Side-chain changes in a minibinder against a CSN12-like protein

The surface that the binder covers on its target, a CSN12-like protein from Protostomia, is built mostly from helices. It consists of a hydrophobic patch of isoleucine, leucine, alanine and methionine, with a more polar stretch of asparagine, threonine and lysine beside it. The binder is a helical protein of 67 residues. All structures and binding outcomes described here come from computational prediction, and none has been measured in an experiment.

The target sequence, which may be one domain of the protein, is: MFDGDLKMADICLTFAFERCLASSKANKRLILIYLIPVRMLLGILPHNTLLQKYKLEEFEGISNAVKTGNLRKLNEELERNEAFFISCGIYLILEKLKMITYRNLFKQIAGILKTHLLPVPAFTEALKMMGVEDIDTEETECILANLIYEGKIKGYLAHQQQKLVVSKIQPFPSL

The starting binder sequence is: PSEKEKRIAELEAERARLAVLMVQVQNDLYEYKDSGDYAKIRRLKEKYADLEARYNAVVAELDELLS

The two are predicted to dock like this:
Amino acid sequence: MFDGDLKMADICLTFAFERCLASSKANKRLILIYLIPVRMLLGILPHNTLLQKYKLEEFEGISNAVKTGNLRKLNEELERNEAFFISCGIYLILEKLKMITYRNLFKQIAGILKTHLLPVPAFTEALKMMGVEDIDTEETECILANLIYEGKIKGYLAHQQQKLVVSKIQPFPSL
Amino acid sequence: PSEKEKRIAELEAERARLAVLMVQVQNDLYEYKDSGDYAKIRRLKEKYADLEARYNAVVAELDELLS
């Protein structure tokens, strides 16, 4: 799924949701099942009140996990609600939230370390804490490189020094 | 590597480990913030304060070694 496809899907699904009759909660709910994942991938998380209104609490743990960078919780919530998400055909699109969750985890680590020369082993340790137990610094650098390529981190990898060098201005740009 | 360089590497690793543990406690606090389990929330806040104190001690020792 590419950004252009997501933005078009957002426009189309938002139009459908807004034109749906207010009395048809079931039809609005059906549209939201697809609109919510699209918007989350664009960086817009659903409010809990919206989820409660349309009986979509299956997304609540997902949204909270993504917001807090809690990759372990994200995997647990994906597994716990797997049957529902597969039946809706959205399981694979929700797995794409892992990249945003990586970005949010690494942003939290950077916020504590408070340096622009971030040690890659710190990110490896964070991933191990989240249940990625066989990960090493090279695999961590692959994740970081993908985040840089996608524009979720502003910086570059100093491989020989095992450092992520981030911009002093918005090192983790807004989604 | 010198003994000083070994100690610096150990402290940087400890600093990173403490930062990761602090993030874990922040996530736990977020999960339990509306639970009504005030004893658990208090224990998590105490754990965070301990981790932060240990983190600050590591940074202070690093600053001294690098001065």

The binder's first helix supplies most of the interface. Its A16, A19, V20, M22, V23 and Q24 lie over the target patch that includes I109, I112, L113, A122, A126 and M129, while its N27, Y30 and E31 meet the target's N64, T68, N70 and K73. Binder R15 and, from the second helix, Y55 form hydrogen bonds to the target backbone at L113 and I112, respectively. Each variant is made from the running best, initially this starting design, and compared with it. All changes are in the binder.

The first variant, E31D, is predicted to be harmless, with no clear gain. Aspartate is shorter than glutamate by a methylene group but keeps the negative charge, and it preserves the salt bridge with target K73. The flexible lysine can apparently reach either acid. The starting design remains the running best.

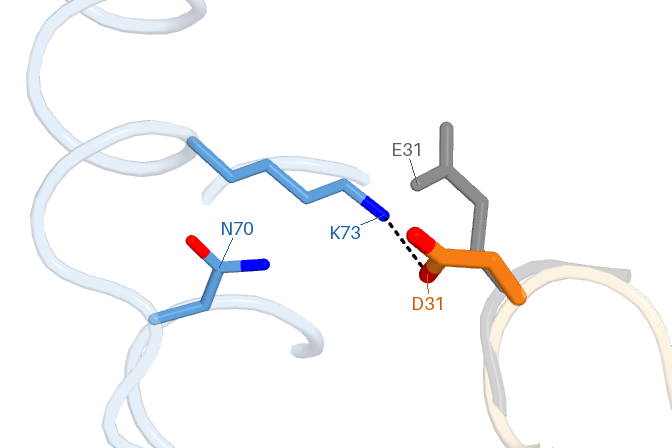
E31D is shown near target N70 and K73, with the old side chain in gray, the new one in orange and the target's residues in blue. Here and below, any dashes link polar atoms that lie close in one sampled model; a bond that most other predictions lack is treated as absent in the text.

N27R together with Y55K is predicted to diminish binding greatly. The arginine keeps the asparagine's contact with target N70 and also reaches M130, while the lysine retains the tyrosine's contact and hydrogen bond with I112. Binder R15 still touches L113 but loses its hydrogen bond there. That loss or the added positive charge may matter, but the two changes cannot be judged separately, and neither is kept.

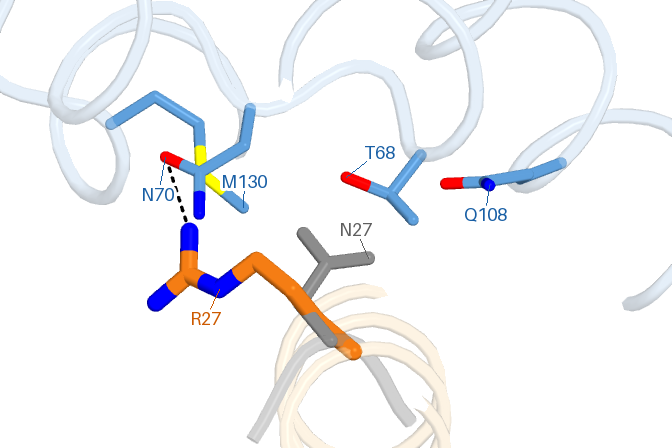
N27R is shown with target T68, N70, Q108 and M130.

Y55E alone is predicted to be tolerated, leaving the running best in place. The glutamate gives up the hydrogen bond to the target backbone and only grazes I112. Binder A19 also loses contact with I112, while R15 settles against L113 and V23 against M129. The tyrosine's interactions therefore seem dispensable, perhaps because the first helix compensates.

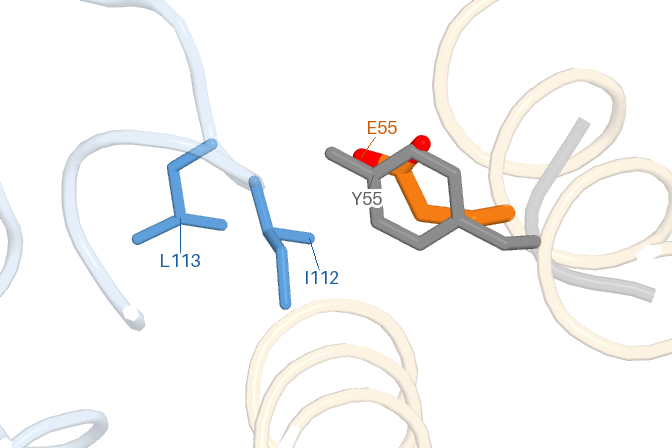
Y55E is shown with target I112 and L113.

For V23I the predicted effect is negative, and the change is dropped. The valine sits against target Q108 and I109 in the middle of the interface. Isoleucine keeps Q108 and reaches I112 and M129, but loses I109. Since both side chains are hydrophobic and branched, the likely problem is fit, with the extra carbon disturbing how the helix sits on the patch.

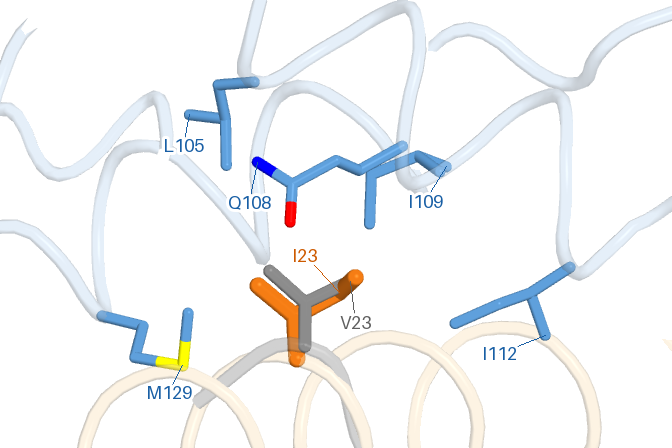
V23I is shown with target L105, Q108, I109, I112 and M129.

With R15Y and N27S combined, predicted affinity decreases sharply. In the running best, R15 bonds to the backbone of target L113 and N27 rests on N70. The variant yields no reliable model of the complex, so its contacts cannot explain the result. Either the loss of arginine's long hydrogen-bond donor or the shortening at position 27 could contribute. Both changes are discarded.

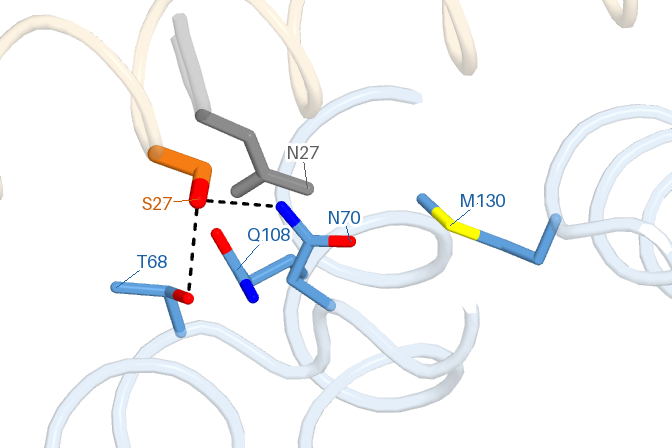
N27S is shown with target T68, N70, Q108 and M130.

The change V23N is predicted to be very damaging. Asparagine keeps the contact with target I109 but not with Q108. Elsewhere, binder Y30 loses its hydrogen bond to N64, and Y55 no longer lies against I112. An amide is close to valine in size, but it sheds water at a cost that a neighbouring isoleucine probably cannot repay. Valine stays.

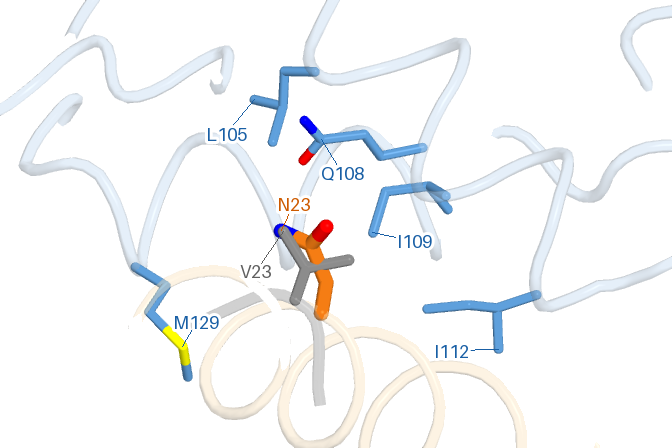
V23N is shown with target L105, Q108, I109, I112 and M129.

At the same position, V23D is also predicted to diminish binding greatly. No dependable binding arrangement emerges to compare with the valine's contacts at target Q108 and I109. Burying a carboxylate among hydrophobic side chains is generally costly, and the substitutions here together suggest a site selective for both size and nonpolar character. The running best is unchanged.

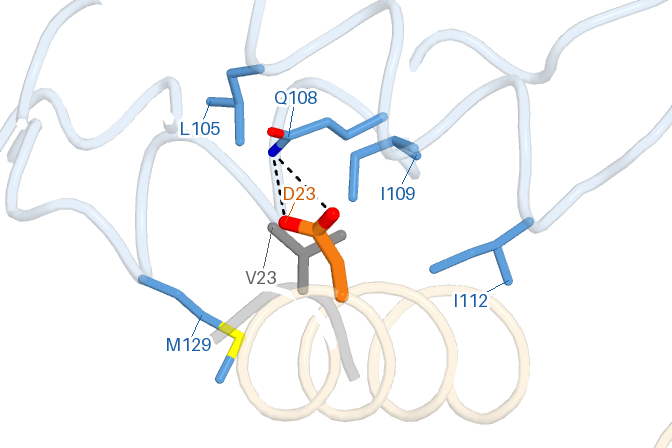
V23D is shown with target L105, Q108, I109, I112 and M129.

The next variant, A16H, is predicted to boost binding. The alanine touches only target A122, whereas the histidine keeps that contact and extends to P119, in a neighbouring strand. A flat imidazole ring can lie well against a proline, and it plausibly covers surface that a methyl group cannot reach. The gain comes even though binder Y30 loses its hydrogen bond to N64. A16H is carried forward in the new running best.

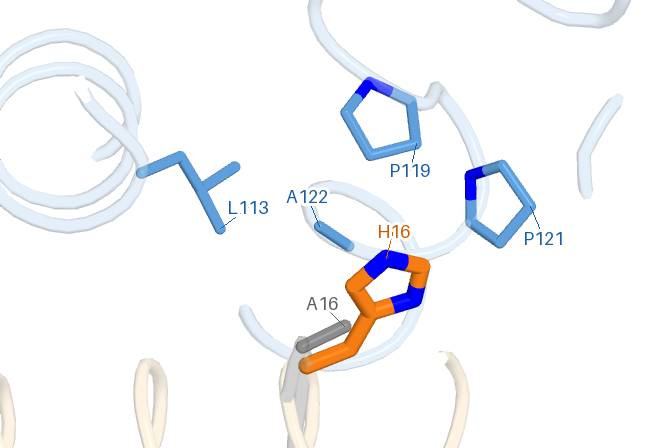
A16H is shown with target L113, P119, P121 and A122.

On this background, predicted affinity decreases with N27D. The asparagine now only brushes target T68, N70, Q108 and M130. Aspartate sits more closely against T68 and forms a hydrogen bond to Q108, and binder V20 gains contact with I109. These added contacts do not explain the decline, although partly burying a charge may cost more than they return. N27 is retained.

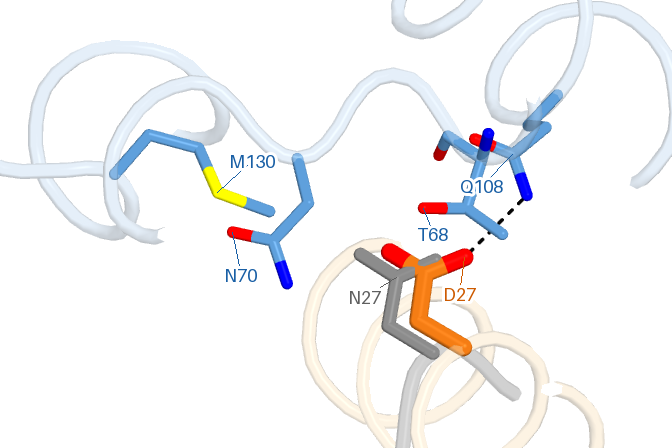
N27D is shown with target T68, N70, Q108 and M130.

Removing a hydroxyl group through Y30F is predicted to be harmless. Phenylalanine lies against target N64, K67 and T68 just as tyrosine does. The hydroxyl has no hydrogen bond to N64 in the running best, so the ring probably supplies what this position contributes. With no clear gain, the change is not adopted.

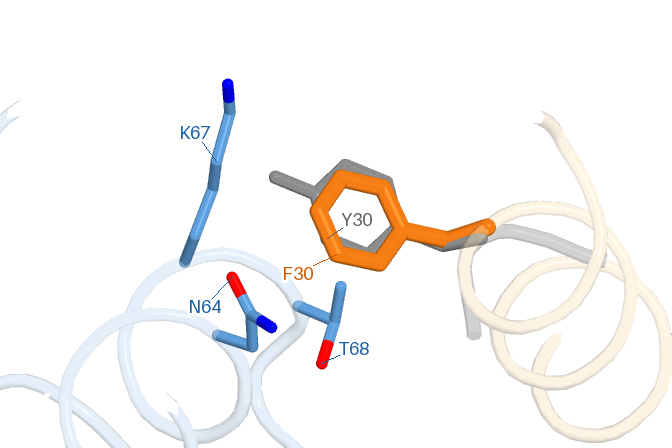
Y30F is shown with target N64, K67 and T68.

Enlarging the ring through Y30W is likewise predicted to be tolerated. Tryptophan keeps target K67 and T68 but loses N64, while binder V20 gains contact with I109. This end of the interface seems to have room for different aromatic shapes without rewarding the extra size. Tyrosine remains in the running best.

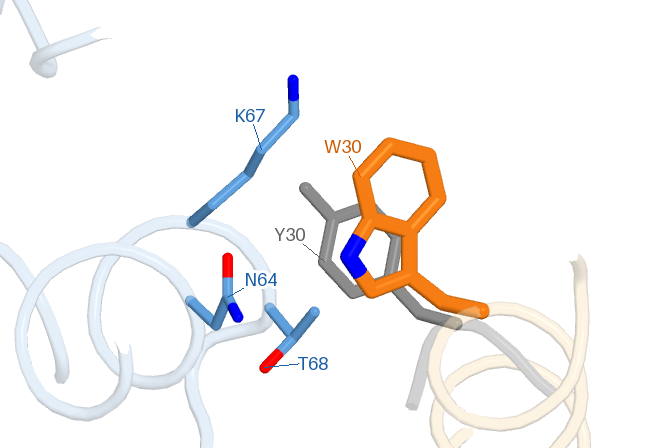
Y30W is shown with target N64, K67 and T68.

For M22Y paired with Q24F, the predicted effect is strongly negative. The tyrosine touches target I112, as the methionine does, and the phenylalanine adds M130 to the glutamine's contact with M129. Binder A19 also gains L113, and L21 gains M129. The broader contact does not account for the outcome. One or both rigid rings may fit poorly, and neither is kept.

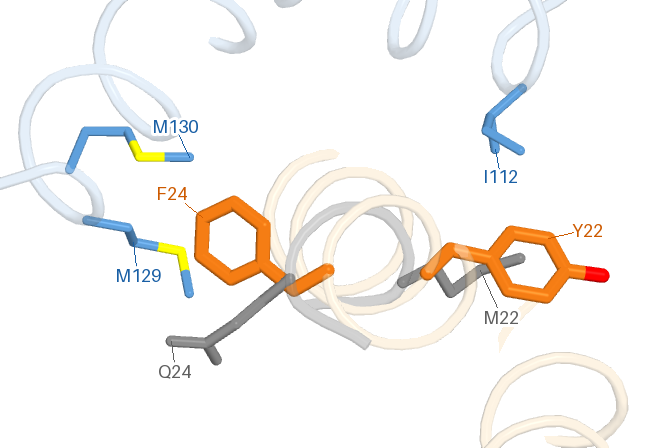
Q24F and M22Y are shown with target I112, M129 and M130.

Combining E31L with Y55M leaves predicted affinity essentially unchanged. E31 is only marginally in contact with target K73 in the running best, and the leucine instead lies against N64 and T68. The methionine loses the tyrosine's hydrogen bond and scarcely reaches I112. Meanwhile, binder R15 and A19 gain packing against L113, and N27 forms a hydrogen bond to Q108. Gains and losses may cancel, and the pair is not carried forward.

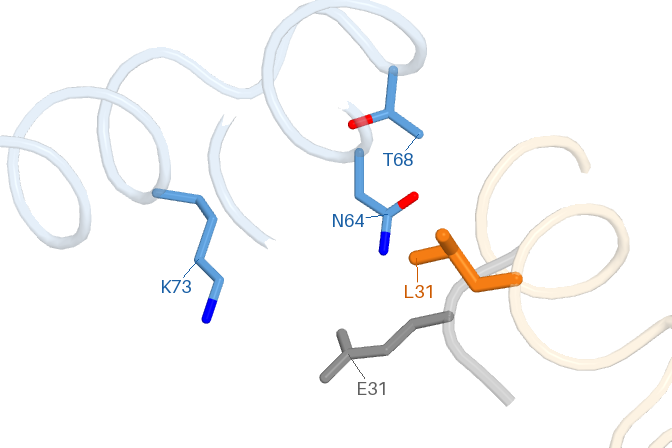
E31L is shown with target N64, T68 and K73.

H16R together with V23Q is predicted to be highly damaging. The arginine keeps target P119 and A122 and adds P121. The glutamine keeps Q108 and I109, reaches L105 and forms a hydrogen bond to Q108, while binder Y55 loses its packing against I112. A larger, polar residue at position 23 is a reasonable suspect given the earlier variants there, but the arginine may share responsibility. H16 and V23 both stay.

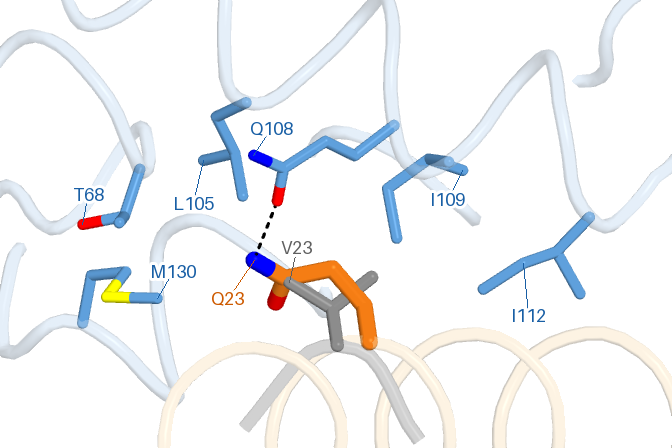
V23Q is shown with target T68, L105, Q108, I109, I112 and M130.

Predicted affinity decreases steeply when V20M is combined with Q26L. The valine lies against target E125, A126 and M129, whereas the methionine leaves E125 and extends to L105, I109 and M130. At position 26, glutamine lightly touches Q108 and I112, and leucine only skims I112. The long methionine may crowd the centre of the interface, though its effect is not isolated. The running best stands.

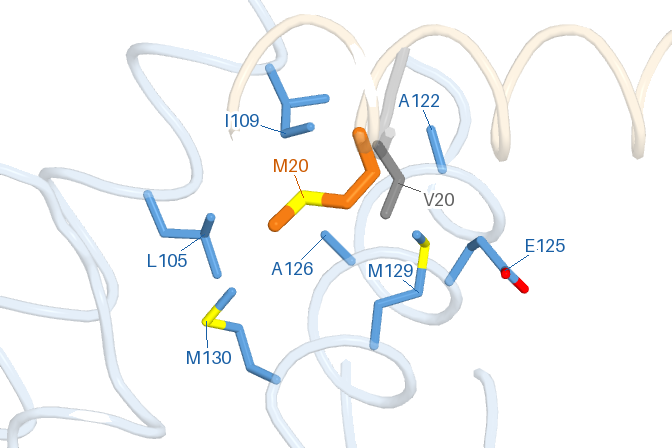
V20M is shown with target L105, I109, A122, E125, A126, M129 and M130.

The pairing of Q24M with E31D is predicted to be advantageous. Methionine replaces glutamine against target M129, offering a flexible, nonpolar partner to a side chain of the same kind. The aspartate turns a marginal contact with K73 into a salt bridge, and binder V20 and L21 gain contacts with I109 and M129, respectively. E31D alone makes little predicted difference in the starting design, which hints at a role for M24, but the salt bridge is already present there and either change could matter here. Both join H16 in the new running best.

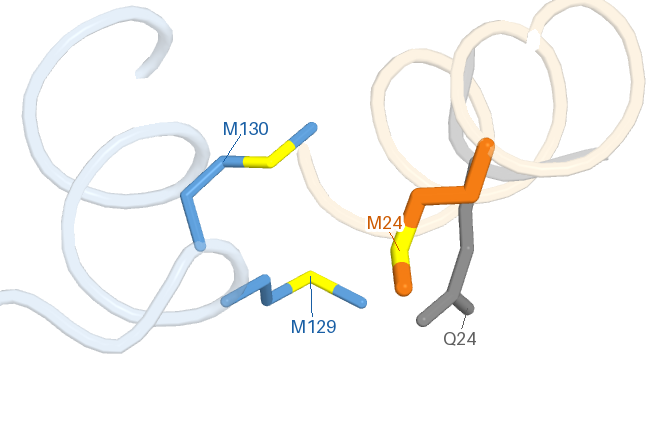
Q24M is shown with target M129 and M130.

Applied to this design, Y30F is again predicted to be harmless. Either ring contacts target N64, K67 and T68, which supports the inference that the hydroxyl adds little. The running best keeps its tyrosine.

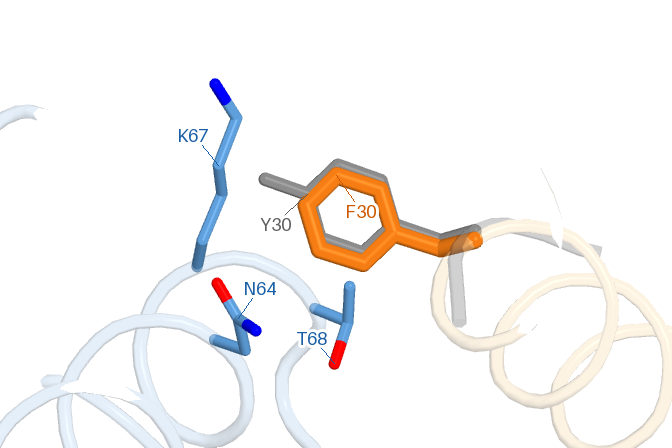
Y30F is shown beside target N64, K67 and T68.

When V20I accompanies Y30F, the predicted effect is neutral. The phenylalanine preserves the tyrosine's contacts, and the isoleucine keeps target E125, A126 and M129 while losing I109. Because Y30F alone is predicted to be tolerated, position 20 appears to accept an extra carbon, unlike position 23. Neither change is adopted.

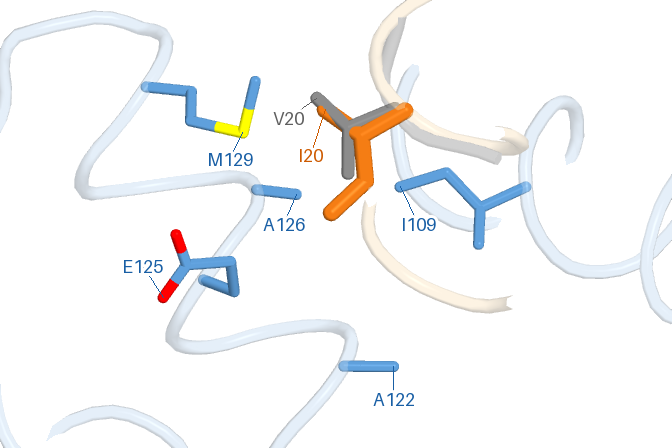
V20I is shown with target I109, A122, E125, A126 and M129.

The best design overall carries A16H, Q24M and E31D. It is predicted to bind far better than the starting design, and its interface is modelled with confidence.

Its sequence is: PSEKEKRIAELEAERHRLAVLMVMVQNDLYDYKDSGDYAKIRRLKEKYADLEARYNAVVAELDELLS

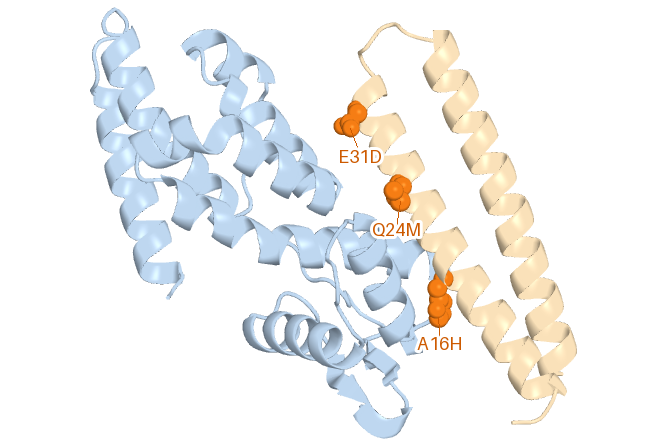
The whole final complex is shown with the target in pale blue, the binder in pale orange and the side chains that differ from the start as orange spheres.

For this target, the predictions favor a helix that lays closely fitting nonpolar side chains across I109, I112, A126 and M129. Binder position 23 is the most clearly selective, with valine preferred over isoleucine and strongly over asparagine or aspartate. Position 20 accepts valine or isoleucine, and A19, L21 and M22 complete the hydrophobic face. Histidine is favored over alanine at position 16, where it reaches target P119, as is the combination of M24 against target M129 with D31 paired to K73. The best design also keeps R15 bonded to the target backbone and a neutral asparagine at position 27. Position 30 accepts tyrosine, phenylalanine or tryptophan, and position 55 can do without its tyrosine.

The predictions argue against bulk or polarity at position 23 and against aspartate at position 27. They also disfavor the pairs N27R with Y55K, R15Y with N27S, M22Y with Q24F, H16R with V23Q and V20M with Q26L, without establishing which member is responsible. Several of these variants touch more of the target than the design they come from, so the predictions appear to favor side chains matched to their sites in shape and polarity over those that simply reach further.